A nanobody against an HPt domain, edit by edit

The target is an HPt domain-containing protein from Gammaproteobacteria, possibly just one domain of it. The site lies on its helices, where hydrophobic side chains sit among polar and acidic ones. The binder is a 126-residue nanobody.

Target sequence: MSQTAMDAGAFAEMKELMGSSFIEIITMCLQNLPEQLIQVEAAIKSQDADALFNVAHKMKSSCGSIGAFGLAKKIEVIELIGRDGTTNVSEQAYEELLSSATQVISILTAELATDGT

Starting nanobody: QVQLQESGGGLVAAGGSLRLSCAASGNTRNIVITGWYRQAPGKERELVASILLGGSTYYADSVKGRFTISRDNAKNTVYLAMASLKPEDTAVYYCAAGLLSNLRGVVLGESNVDYWGQGTQVTVSS

Here is the predicted structure of the unmutated complex.
Amino acid sequence: MSQTAMDAGAFAEMKELMGSSFIEIITMCLQNLPEQLIQVEAAIKSQDADALFNVAHKMKSSCGSIGAFGLAKKIEVIELIGRDGTTNVSEQAYEELLSSATQVISILTAELATDGT
Amino acid sequence: QVQLQESGGGLVAAGGSLRLSCAASGNTRNIVITGWYRQAPGKERELVASILLGGSTYYADSVKGRFTISRDNAKNTVYLAMASLKPEDTAVYYCAAGLLSNLRGVVLGESNVDYWGQGTQVTVSS
């Protein structure tokens, strides 16, 4: 794994810019991201390209807002597949998506732990 | 539908090293965290180390600096490299895995383990 899921500079800048709203936003991201990943798998299993596109599109927007640009790139691969009317997501693309997502989950979890003071 | 197979346990002198392996088979697609628990005679099972699919690791204080958890890019195998072993490391070591749907934070809590291995004995003689 060579791609960093979170741009640390962008994340820090968003934290400074958003103030108290930042905690609310990353809490929502942390809550939503696992469910959205489950929805990606469900769309692949059911061969529902529209569902795949819609969930990936929402995920990409959320990731961009917190500086998770590496994860957003992995999501964009999925989004484009769905937009093209298929669910032909390779095992490698799916694994890279999950790997990148757990990096973001780890970073958000750590941030919430330190900001509780 | 997931089987976790541990290997690499055995008898070793204090100060020695061992490497445990946990190979996962079956429907492993949504395993996102894997780790090692251990249980010494008369003690409660405790988390030793865990690793997220993205590479983030956790270590119990008692093993920090001596144990290293890693994941094989060939997939579905997680290792625990144990160095500077002490008699107090003597225990049955269990591989444990958690699914995406049960993930809470970055530490593999016992209530969030979806699959357990059968265990491998590590015995460290003084």

Every structure and outcome here is computed rather than measured. Residues are numbered sequentially along each chain, without an antibody numbering scheme. Each mutant is made from the best design so far, the baseline, and compared with it.

1. Is the predicted effect of V106I on affinity positive, negative or null? The binder's Val106, in CDR3, rests against target Ser106. Result: null, so the baseline stays. Ile106 only grazes target Ile38, while the binder's Leu53 picks up a contact with target Leu30. A slightly larger branched hydrophobic residue seems to be tolerated without adding anything overall.

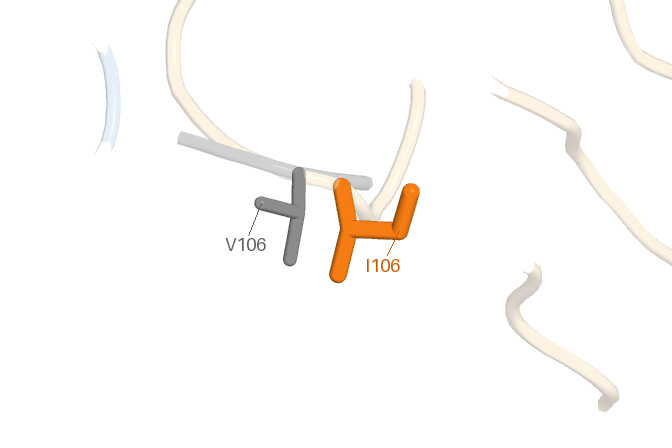
V106I with the old binder laid onto the new pose and no target residue near enough to draw; close-ups show old side chains in gray, new ones in orange and target residues in blue. These views use one predicted model apiece and draw its polar contacts as dashes; the text counts only contacts that most of the models share.

2. Would the N30L mutant be expected to bind more weakly than the baseline, or more strongly? Asn30, in CDR1, hydrogen bonds to target Glu41 and Tyr94. Result: more weakly, most likely. The mutant has no reliable pose. Leucine is close to asparagine in size, but its side chain cannot hydrogen bond, so the likely cost is leaving two polar target groups without their partner.

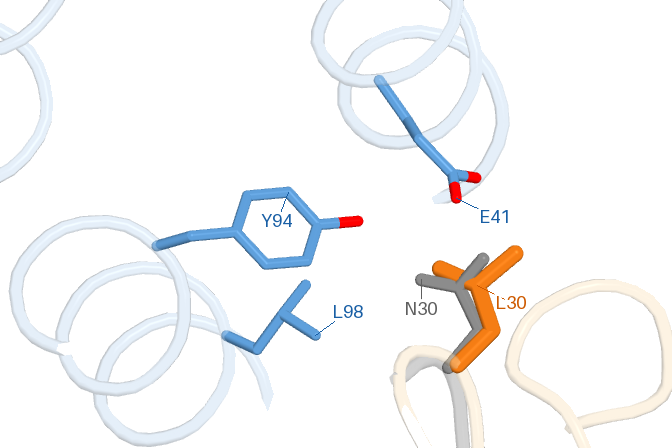
N30L overlaid on the baseline pose, with target Glu41, Tyr94 and Leu98.

3. How is predicted binding affected by G54Y? Gly54, in CDR2, makes a backbone hydrogen bond to target Thr102. Result: very negatively, and the binder no longer settles in a trustworthy position. Glycine lets a backbone come close and adopt unusual angles. A tyrosine probably crowds the helix or reshapes the loop that presents this bond.

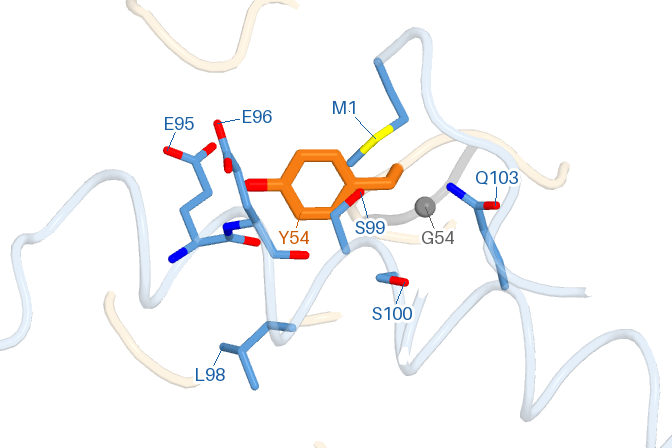
G54Y overlaid on the baseline pose, with target residues including Glu95, Leu98, Ser99 and Gln103.

4. Does R29K+N30L+G105E favor or disfavor binding in the prediction? In CDR1, Arg29 forms a salt bridge with target Glu91 and lies against Tyr94, and Asn30 bonds to Glu41 and Tyr94. Gly105, in CDR3, brushes target Ile105. Result: it strongly disfavors binding, and no dependable pose emerges. N30L already hurts alone, so it probably contributes. Lysine keeps the charge of Arg29 but lacks its flat guanidinium group; whether that or Glu105 adds to the damage cannot be separated.

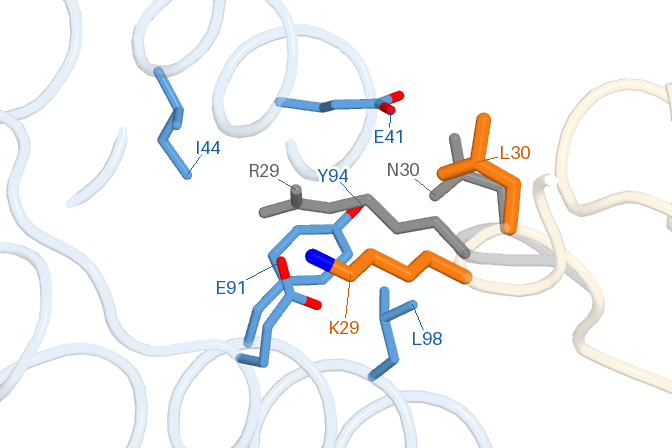
R29K+N30L overlaid on the baseline pose, with target Glu41, Ile44, Glu91, Tyr94 and Leu98.

5. Is S56G+L99D+G105E expected to increase affinity? Ser56, in CDR2, hydrogen bonds to target Ser106. In CDR3, Leu99 has no lasting contact with the target, and Gly105 skims target Ile105. Result: yes, an increase is expected, and all three edits enter the baseline. The pose shifts, Gly56 only just reaches target Ser106, and neither Asp99 nor Glu105 holds a contact. These contacts do not explain the gain. The loops may sit better as a whole, but no single edit can take the credit.

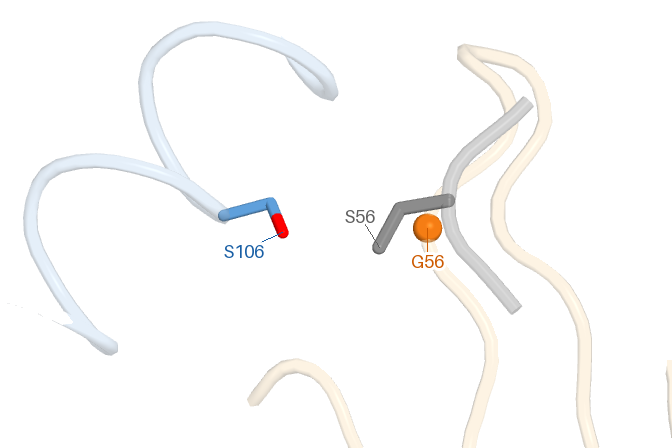
S56G beside target Ser106.

6. Does R29H+S101V weaken the modelled interaction? Arg29 pairs with target Glu91 and leans on Tyr94, while Ser101, in CDR3, lightly touches target Ile38. Result: yes, it weakens it greatly, leaving the binder's placement uncertain. Histidine is shorter than arginine and mostly neutral, so it would be a poor partner for Glu91. The branched Val101 could also be responsible, since neither edit is tested alone.

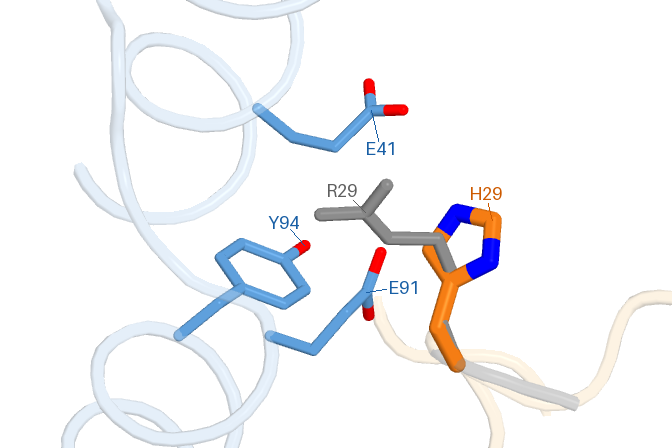
R29H overlaid on the baseline pose, with target Glu41, Glu91 and Tyr94.

7. Is the predicted effect of G56L positive, negative or null? The binder's Gly56 makes only glancing contact with target Ser106. Result: negative, so glycine stays. Leu56 does pack against Ser106, but the binder's Leu52 loses its hold on target Thr102. The extra bulk may prop CDR2 away from the helix, buying one contact at the price of a more useful one.

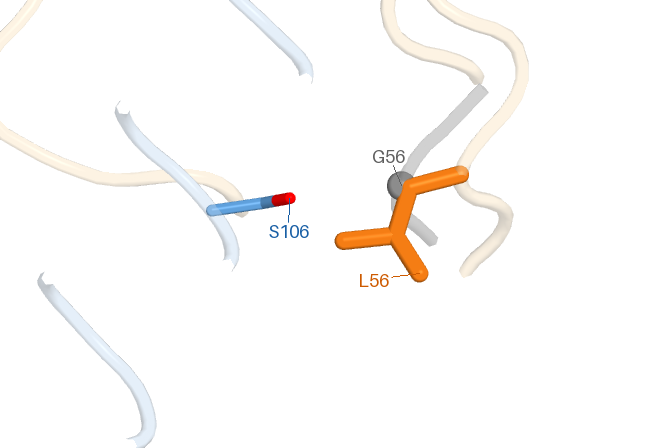
G56L beside target Ser106.

8. Would G54P+L100M be expected to bind more weakly than the baseline, or more strongly? Gly54 supplies the backbone bond to target Thr102, and Leu100, in CDR3, nestles against target Leu37 and Ile38. Result: much more weakly, most likely, with no convincing pose. Proline restricts the backbone and has no amide hydrogen to donate. Together with G54Y, this suggests that position 54 needs glycine, though the more flexible Met100 may share the blame.

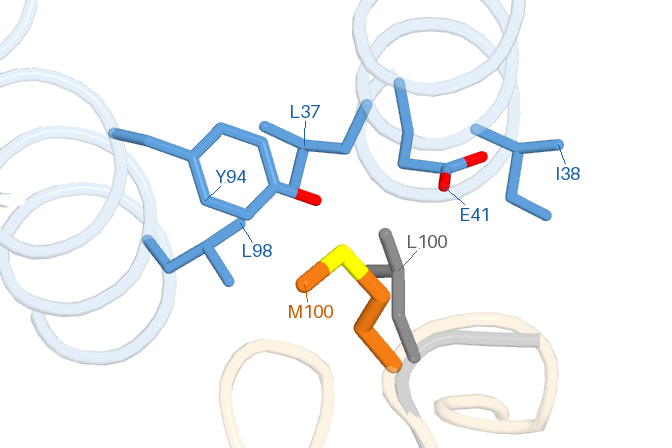
L100M overlaid on the baseline pose, with target Leu37, Ile38, Glu41, Tyr94 and Leu98.

9. How is predicted binding affected by V106N? In the current baseline, the binder's Val106 sits against target Ile105, Ser106 and Thr109. Result: very negatively. Asn106 merely brushes Ser106 and Thr109, and the binder's Leu52 again comes off target Thr102. Since isoleucine was tolerated earlier, this position appears to need a hydrophobic side chain, which a polar amide cannot replace.

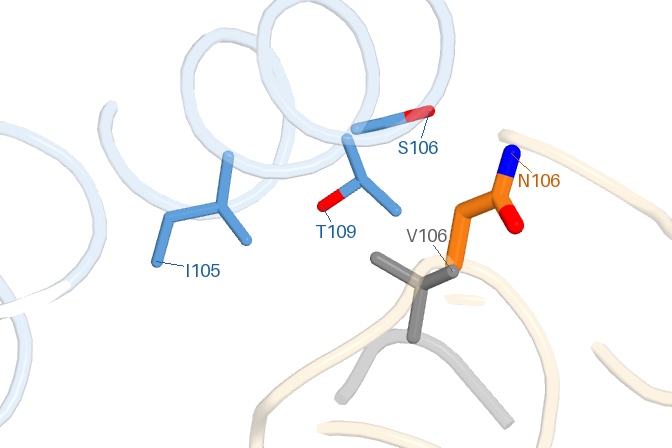
V106N with target Ile105, Ser106 and Thr109.

10. Does S101Y favor or disfavor binding in the prediction? The binder's Ser101 just reaches target Ile38. Result: it favors binding, and Tyr101 joins the baseline. The tyrosine lies against target Ile38 and Glu41 and also hydrogen bonds to Glu41. It probably fills space that serine left empty, with a ring to cover the hydrophobic surface and a hydroxyl suited to the nearby carboxylate.

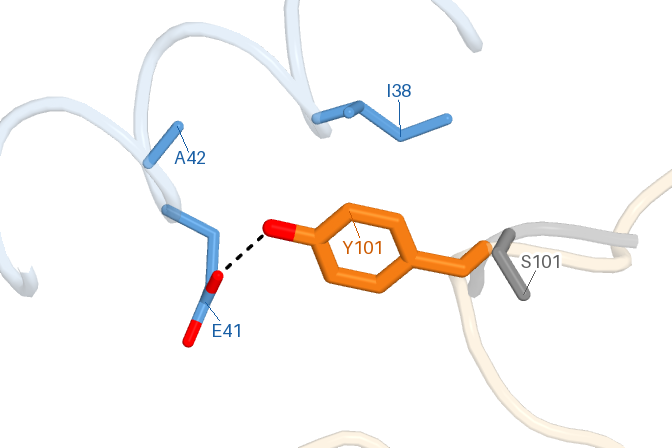
S101Y with target Ile38, Glu41 and Ala42.

11. Is L52E+L103K expected to increase affinity? Leu52, in CDR2, packs against target Thr102 and Ser106. Leu103, in CDR3, lightly touches target Pro34 and Ile105. Result: no; a large decrease is expected, and the pose becomes unreliable. Both edits put a charge where a leucine met uncharged target residues. Shedding water from those charges without a partner is a plausible cost, but this mutant cannot divide it between them.

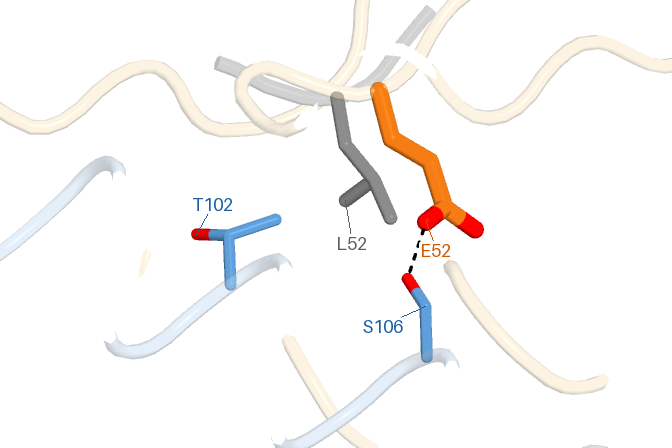
L52E with target Thr102 and Ser106.

12. Does L103S weaken the modelled interaction? The binder's Leu103 has only slight contact with target Pro34 and Ile105. Result: yes, severely, and no credible pose remains. Such light contacts hardly account for so large a loss. Leu103 may help hold CDR3 in shape or shelter the hydrophobic edge of the interface, jobs that would suit neither serine nor the lysine of the previous mutant.

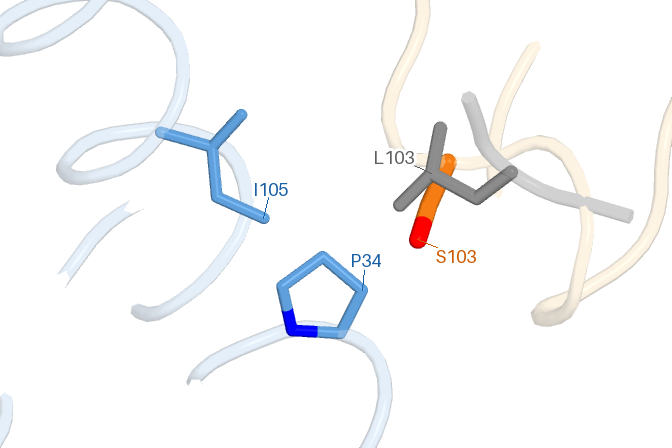
L103S overlaid on the baseline pose, with target Pro34 and Ile105.

13. Is the predicted effect of Y101H positive, negative or null? Tyr101 covers target Ile38 and Glu41 and hydrogen bonds to the latter. Result: null, and the baseline keeps tyrosine. His101 still packs against both residues but does not make the hydrogen bond. This suggests that the benefit of a ring here comes mostly from packing.

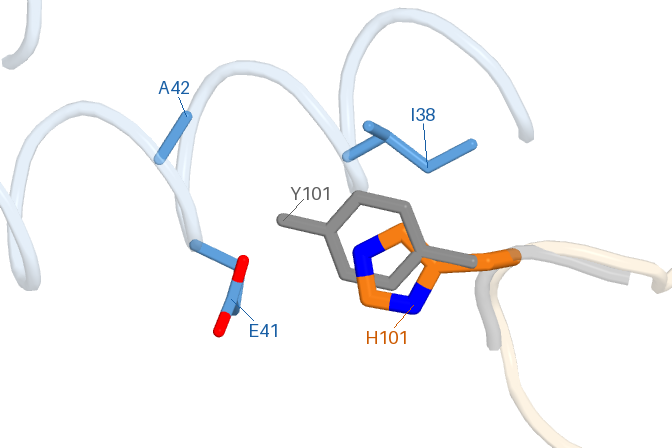
Y101H with target Ile38, Glu41 and Ala42.

14. Would N30H+Y101L+V106F be expected to bind more weakly than the baseline, or more strongly? Asn30 bonds to target Glu41 and Tyr94 and also rests on Glu41. Tyr101 engages Ile38 and Glu41, and Val106 contacts target Ile105 and Thr109. Result: much more weakly, most likely, and the binder cannot be placed with confidence. Two partners of Glu41 change at once, while phenylalanine may be too large for the space valine occupies. Any of the three edits could drive the loss.

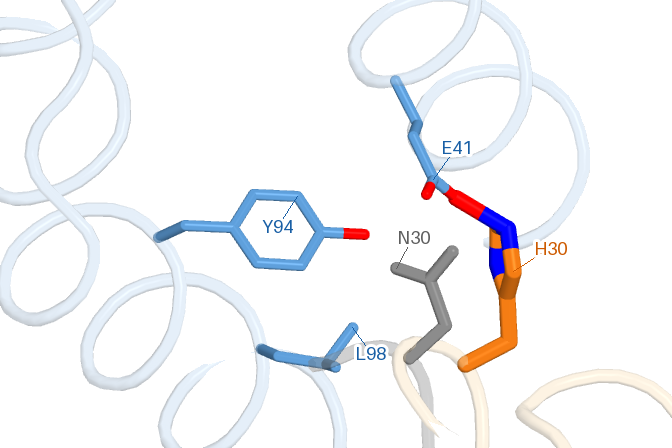
N30H with target Glu41, Tyr94 and Leu98.

15. How is predicted binding affected by L53V+E105G? Leu53, in CDR2, lies against target Leu98 and Ser99. Glu105, in CDR3, has no stable target contact, and its edit restores the starting glycine. Result: positively, so both edits are carried forward. Val53 keeps the contact with Leu98 and trades Ser99 for Thr102. Gly105 grazes target Ile105, while the binder's Val106 stops packing against that residue. The shorter valine may seat CDR2 more snugly, or glycine may ease CDR3; the two effects are not separated.

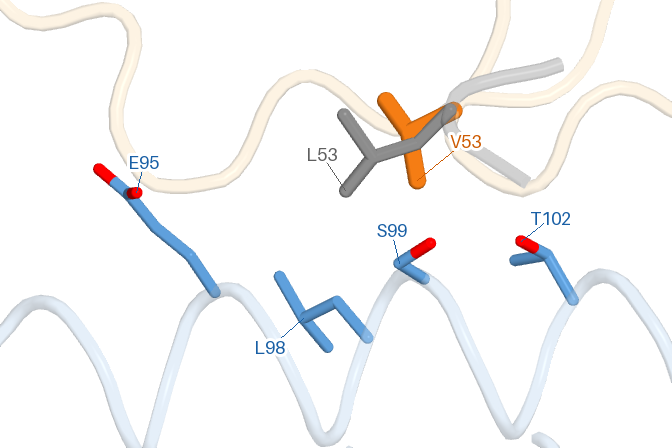
L53V with target Glu95, Leu98, Ser99 and Thr102.

That mutant is the best design overall. It differs from the start by L53V+S56G+L99D+S101Y, is predicted to bind far better, and has a confidently modelled interface.

Final nanobody: QVQLQESGGGLVAAGGSLRLSCAASGNTRNIVITGWYRQAPGKERELVASILVGGGTYYADSVKGRFTISRDNAKNTVYLAMASLKPEDTAVYYCAAGDLYNLRGVVLGESNVDYWGQGTQVTVSS

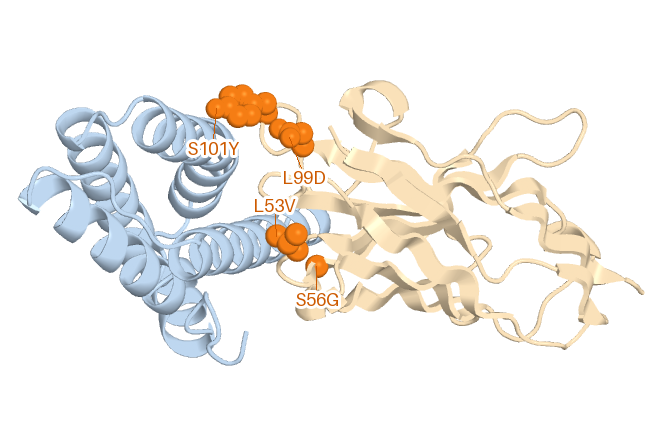
The final complex, with the target in pale blue, the binder in pale orange and side chains that differ from the start as orange spheres.

What does this target want from a binder? The predictions favor hydrophobic packing along its helices, anchored by a few hydrogen bonds. In CDR1, they favor Asn30, whose amide serves target Glu41 and Tyr94, with Val32 against Leu98. Arg29 rests on Tyr94, although its salt bridge is absent from the final model and it was never changed alone. In CDR2, they favor Leu52 and Val53 over the Leu98 and Thr102 surface, Gly54 for the backbone bond to Thr102, and little bulk at position 56.

In CDR3, the favored design has Leu100 against target Leu37, Ile38, Glu41 and Leu98, and a tyrosine or histidine ring at 101 over Ile38 and Glu41. It keeps leucine at 103, despite the light contact, and a modest branched hydrophobic residue at 106. The predictions argue against removing the hydrogen bonding at 30, adding bulk at 54 or 56, and putting polar residues at 103 or 106. A charge at 52 is suspect too, though it was tested only alongside another edit.